# Side-chain edits in a minibinder against a bacterial Uma2 family endonuclease

Target, a bacterial Uma2 family endonuclease: MFLAIERHVEANKLGEVFFAPVDVVLDEKNVVQPDLVFVSAANAGLLERRGIIGPPDLLVEIISASSLRRDRYDKRELYARFAVKEYWLADVANRSLEVLTLKPAAYQLLSCATNAGRIRSEVLPGFELDLASLD

Starting binder, 77 residues: MSEEERRFIERAVAELGSKYGKEFLRLFAESGGSLFEAQRELRRQVRKTASEEEYAAFVEFMFELARRLREEFGRRR

Folding the sequences together gives this model.
Amino acid sequence: MFLAIERHVEANKLGEVFFAPVDVVLDEKNVVQPDLVFVSAANAGLLERRGIIGPPDLLVEIISASSLRRDRYDKRELYARFAVKEYWLADVANRSLEVLTLKPAAYQLLSCATNAGRIRSEVLPGFELDLASLD
Amino acid sequence: MSEEERRFIERAVAELGSKYGKEFLRLFAESGGSLFEAQRELRRQVRKTASEEEYAAFVEFMFELARRLREEFGRRR
């Protein structure tokens, strides 16, 4: 997943992709360590020496049974409050990926796939990922 | 970053045995203990010369380090 996203971002000069370990400081009381982060070229000012300071364009969480409630509910609400444009939930055990896009009221499901389906993204125009190739 | 966390990082990197571990720790120390800066700089260096397979191994090394940190220092996510 990271390599596919990074290749697309680099080829189209959309910005920069980061992977754990990385700190994203949404504010002084809300610091998260997402599995993947995309920061658009327009948002490059968020990049500081110690991490990403402010809401990035995309956050990706790889969920597990122990983190399910936190990632599907608590983090979803948190990221919407800070206006993170897209939030992806990757479930390795079920081989699924959900792409959530921010709307005025809440996140809305933009795209999802299970096993071999393809997903799309608004913050990554033209991006396609075949889950059959997922690492 | 706590001294306990720093020592854990150094040990975990050594245990993972990546060919990139020594350079990662050097950059980590040079940055004053910034995992973000060390990752970003090392990724830039590795991308210049690495094959696709070598680059994938570097990315896996970083994911394994992150997993160990998450396990040891709890649910900061």

The target site comprised a helix running from Phe2 to Glu10, a strand from Glu16 to Phe19, the following Ala20–Val22 loop, Asp35 and a loop from Leu47 to Ile52. The binder met it mainly with its third and fourth helices. All structures and binding effects described here are predictions, and none was measured experimentally.

## Helix 3 against the target's strand and loops

The first design carried F36W+R43I. Binder Phe36 had rested against target Phe18, Val22, Arg50, Gly51 and Ile52, while Arg43 touched Phe2, paired with Glu6 and Glu16, and hydrogen-bonded to the Val17 backbone. The modelled interface was essentially unchanged, and the edits were dropped. Trp36 lay against target Phe18, Leu47, Glu48 and Gly51 and bonded to the Glu48 backbone, while Ile43 touched Phe19. A gain at one position may have offset a loss at the other.

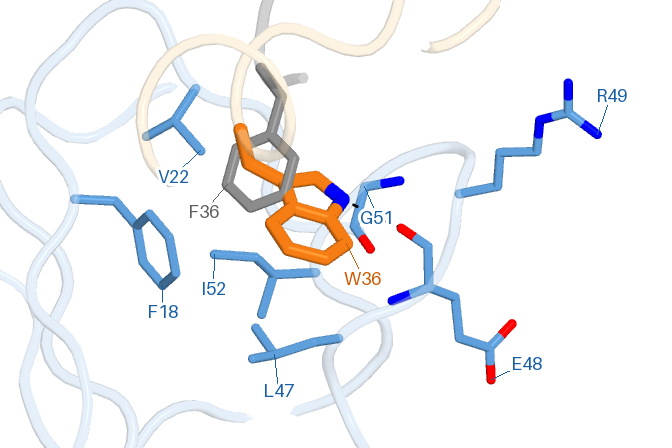
F36W, with the old side chain in gray, the new one in orange and target residues, including Phe18, Leu47, Glu48 and Gly51, in blue. The close-ups each come from a single predicted structure, whose polar contacts are dashed; the text follows the consensus of the predictions, so the two can differ.

F36G+R47D altered the same phenylalanine along with binder Arg47, a salt-bridge partner of target Glu6. This design ranked far lower, and no reliable binding pose emerged. Either removing the ring or placing an acid near Glu6 could have been responsible.

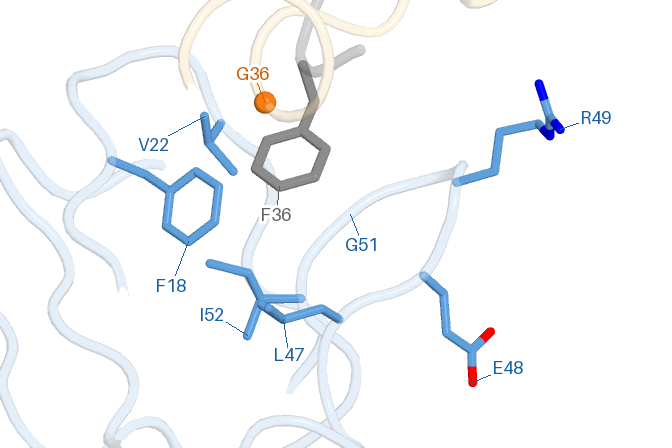
F36G beside target Phe18, Val22, Gly51 and Ile52.

Q39N shortened a binder glutamine that touched target Phe19 and hydrogen-bonded to the backbone of Phe19 and Ala20. The modelled interface improved greatly, making this the running best. Asn39 bonded to the backbone of Phe19 and Pro21, and binder Phe63 gained contact with target Ala20 and Asp35. The shorter amide may have fitted the backbone better, although some packing on Phe2 and Pro21 was lost.

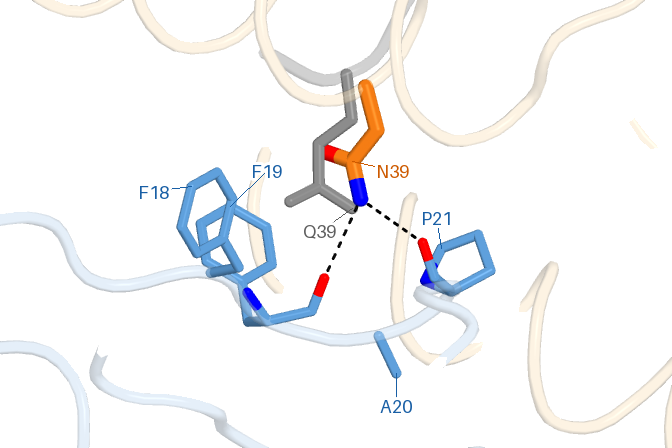
Q39N alongside target Phe19, Ala20 and Pro21.

## Helix 4 and the nonpolar contacts

In Y55N+A66V, the replaced tyrosine had packed against target Leu3 and Glu6 and hydrogen-bonded to the latter, and the alanine had touched Ala20 and Pro21. The pair underperformed badly in silico. Asn55 reached only Leu3, Val66 kept the alanine's partners, and binder Arg43 lost its links to target Glu16 and Val17. Loss of the ring was a plausible cause, but crowding by valine could not be excluded.

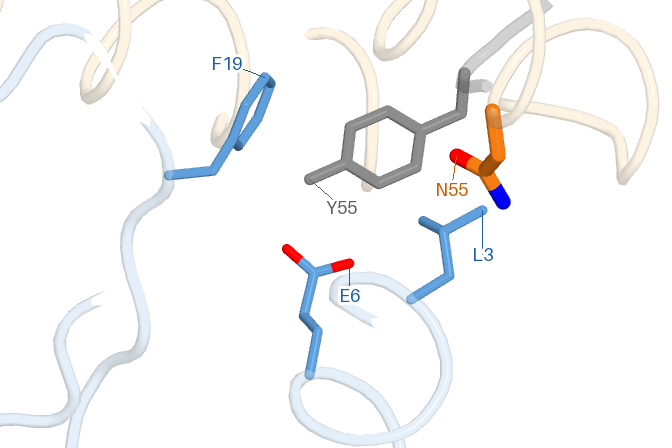
Y55N near target Leu3, Glu6 and Phe19.

M62Y replaced a binder methionine lying against target Pro21. The predicted effect was strongly negative. Tyr62 touched Phe19 as well as Pro21, but binder Asn39 lost its backbone hydrogen bonds. The rigid ring probably took up room that this neighbouring interaction required.

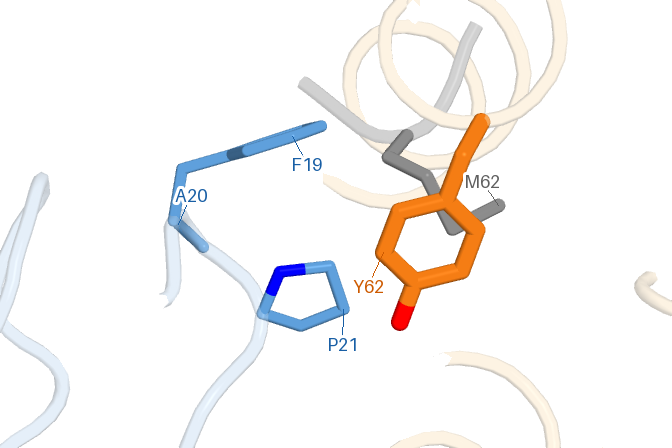
M62Y with target Phe19, Ala20 and Pro21.

F36M exchanged the binder ring between target Phe18, Val22 and the Arg50–Ile52 segment for a flexible chain. The design ranked lower than the running best. Met36 retained Phe18, Val22 and Gly51 but not Arg50 or Ile52, suggesting that it covered the patch less fully than an aromatic ring.

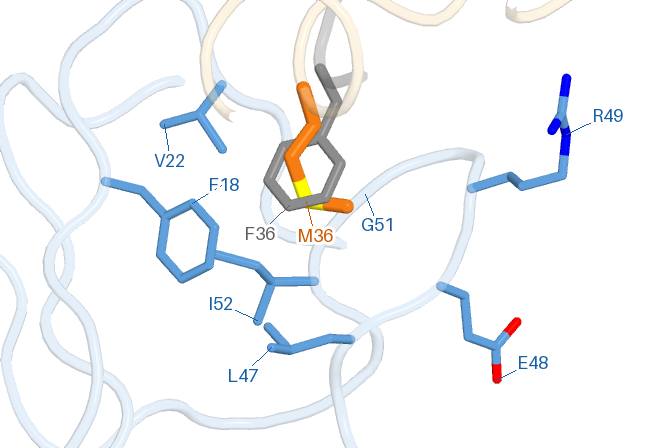
F36M among target Phe18, Val22, Gly51 and Ile52.

F36E put an acid in place of that same ring on the Phe18 patch. The edit was expected to reduce affinity sharply, and the binder could not be placed with confidence. A carboxylate would probably have shed water on this largely nonpolar surface with little compensation.

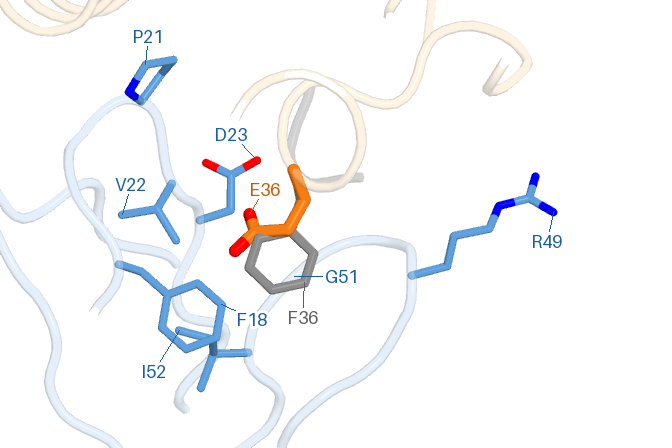
F36E facing target Phe18, Val22, Asp23 and Ile52.

F63V trimmed a binder side chain that spanned target Phe2, Phe19, Ala20 and Asp35. The modelled interface deteriorated markedly. Val63 only grazed Phe19 and Ala20, so nonpolar character apparently did not suffice without the ring's reach.

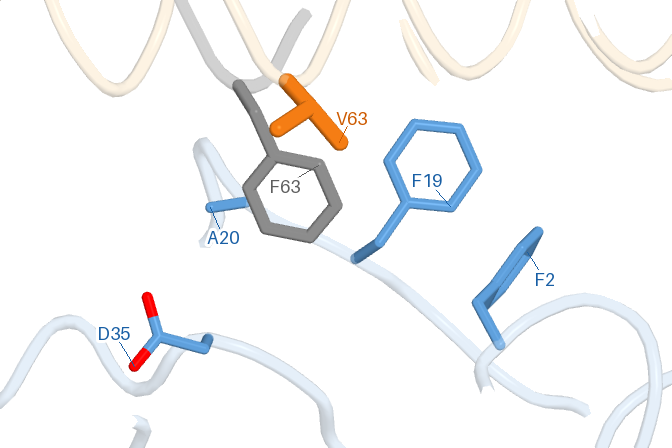
F63V with target Phe2, Phe19, Ala20 and Asp35.

Y55F removed the hydroxyl from the binder tyrosine that contacted target Leu3 and hydrogen-bonded to Glu6. It outperformed the running best in silico and replaced it, carrying Q39N along. Phe55 still packed on Leu3 and Glu6 and added Phe19, while binder Leu35, Phe36 and Arg40 gained contacts with target Pro21, Glu48 and Glu16, respectively. Together with the earlier asparagine design, this suggested that ring packing mattered more here than the hydrogen bond.

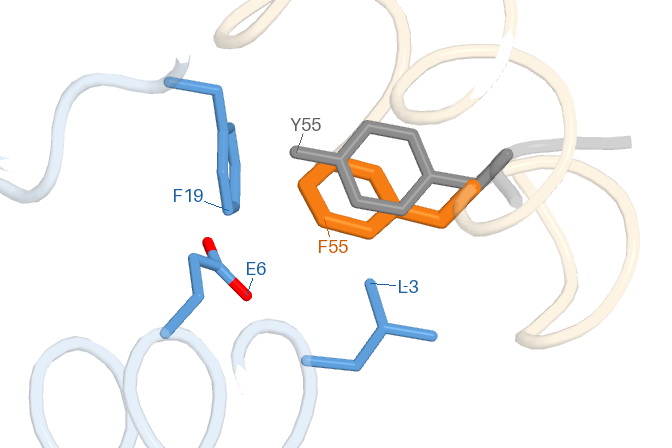
Y55F next to target Leu3, Glu6 and Phe19.

## The acidic patch and the edges of the site

R43E reversed the charge of a binder arginine that now paired with target Glu10 and Glu16, bonded to the Val17 backbone and touched Phe19. The predicted effect was large and negative. Glu43 kept the Phe19 contact but lost the polar links and sat close to Glu6. Since isoleucine had been tolerated here alongside F36W, repulsion may have mattered more than the missing salt bridges.

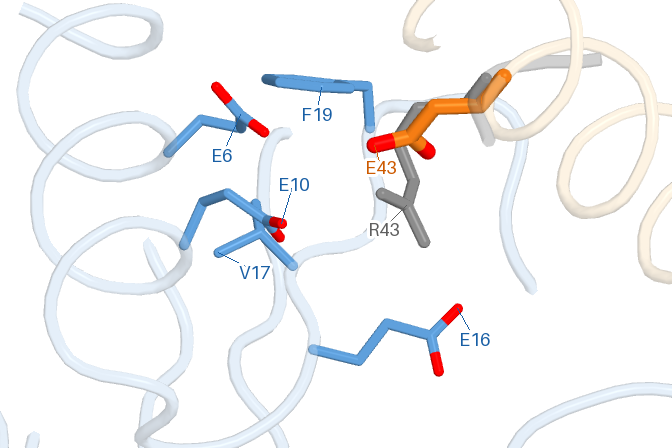
R43E amid target Glu6, Glu10, Glu16, Val17 and Phe19.

R40H replaced a binder arginine that lay along target Glu16 and Phe18 and formed a salt bridge with Glu16. The design ranked much lower. His40 touched only Phe18, while binder Arg43 lost its bond to target Val17, and Leu65 and Leu69 no longer packed on Pro21. Shorter and mostly uncharged, histidine probably could not engage Glu16.

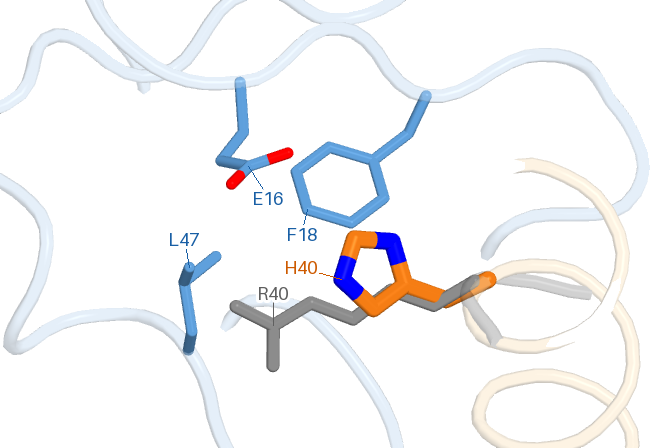
R40H near target Glu16, Phe18 and Leu47.

G32Q added a side chain at a binder loop position that only brushed target Arg49. The predicted effect was neutral, and the running best was retained. Gln32 made equally marginal contact, consistent with a position at the rim of the interface.

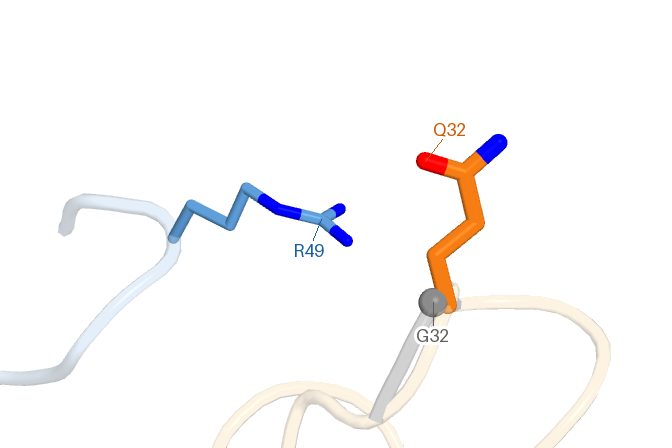
G32Q beside target Arg49.

R40E+L65M changed the binder arginine on target Glu16 and Phe18, together with a leucine on Pro21. The modelled interface deteriorated substantially. Glu40 kept only Phe18, Met65 still touched Pro21, and binder Ser31 and Ser34 lost their hydrogen bonds to target Arg49. Loss of the Glu16 salt bridge, as with histidine, was the likelier cause, though the edits were not separated.

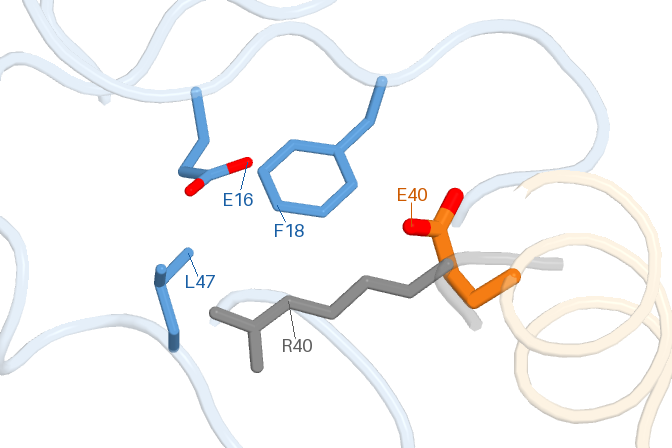
R40E with target Glu16, Phe18 and Leu47.

L35I swapped another binder leucine on target Pro21 for its isomer. The design ranked about level with the running best and was not adopted. Ile35 kept the Pro21 contact while binder Leu65 lost its own, and either branched side chain seemed adequate at position 35.

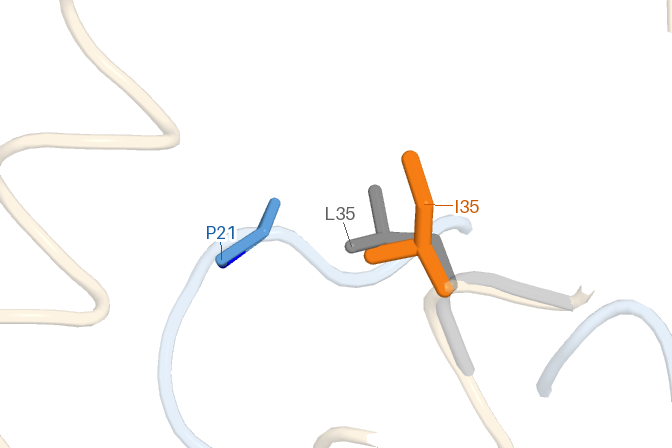
L35I against target Pro21.

R43F+A56V replaced the binder arginine engaging target Glu10, Glu16, Val17 and Phe19, and an alanine in faint contact with Leu3. The combination was expected to reduce affinity. Phe43 packed on Glu6 and Phe19 without the polar links, and Val56 made no consistent contact. Binder Glu52 also lost its salt bridge to target Arg7, and Phe63 its contact with Phe19. A bulky ring may have disturbed its neighbours more than isoleucine had, but valine could also have contributed.

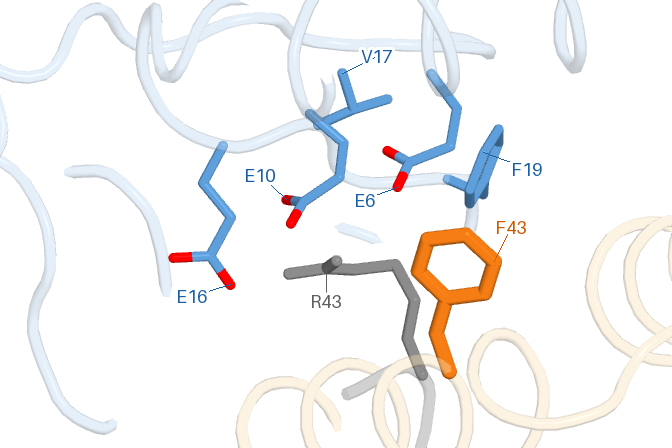
R43F among target Glu6, Glu10, Glu16 and Phe19.

E37R+M62L changed a binder glutamate salt-bridged to target Arg49 and the methionine on Pro21. The design outperformed the running best in silico, and both edits were kept. Arg37 still lay against Arg49 despite the like charge, and Leu62 touched both Phe19 and Pro21. Unlike tyrosine, leucine may have filled this space without displacing the hydrogen bonds of binder Asn39. The contacts offered no clear benefit from Arg37, and neither edit was tested alone.

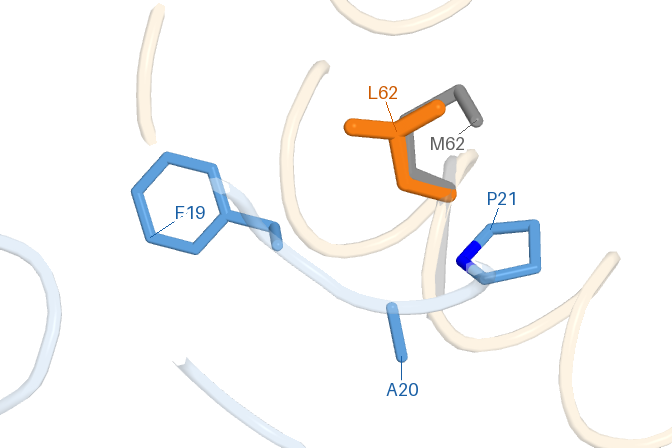
M62L with target Phe19, Ala20 and Pro21.

## The assembled interface

The best design overall carried E37R+Q39N+Y55F+M62L. It ranked far higher than the starting binder, and its interface was predicted with confidence.

Final binder: MSEEERRFIERAVAELGSKYGKEFLRLFAESGGSLFRANRELRRQVRKTASEEEFAAFVEFLFELARRLREEFGRRR

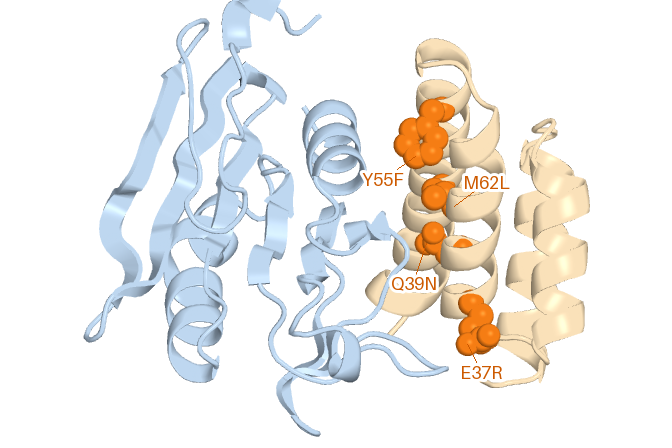
The whole final complex, with the target in pale blue, the binder in pale orange and the side chains that differ from the start as orange spheres.

The predictions favored aromatic rings at binder positions 36, 55 and 63. Phe36 covered the target patch of Phe18, Val22 and Gly51, Phe55 lay on Leu3, Glu6 and Phe19, and Phe63 spanned Phe2, Phe19 and Ala20. They also favored a short amide, Asn39, bonded to the target backbone at Phe19 and Pro21, with an aliphatic rather than aromatic neighbour at position 62.

Opposite the target's Glu6, Glu10 and Glu16, the models favored arginines, most clearly at binder position 40. Position 43 appeared more permissive, and the evidence at 47 came only from a paired edit. Position 32 tolerated glutamine and position 35 isoleucine, while the salt bridge from position 37 to target Arg49 appeared dispensable.

On these predictions, the changes to avoid were acids facing the glutamates or the Phe18 patch, smaller side chains in place of the aromatic rings, and added bulk at position 62.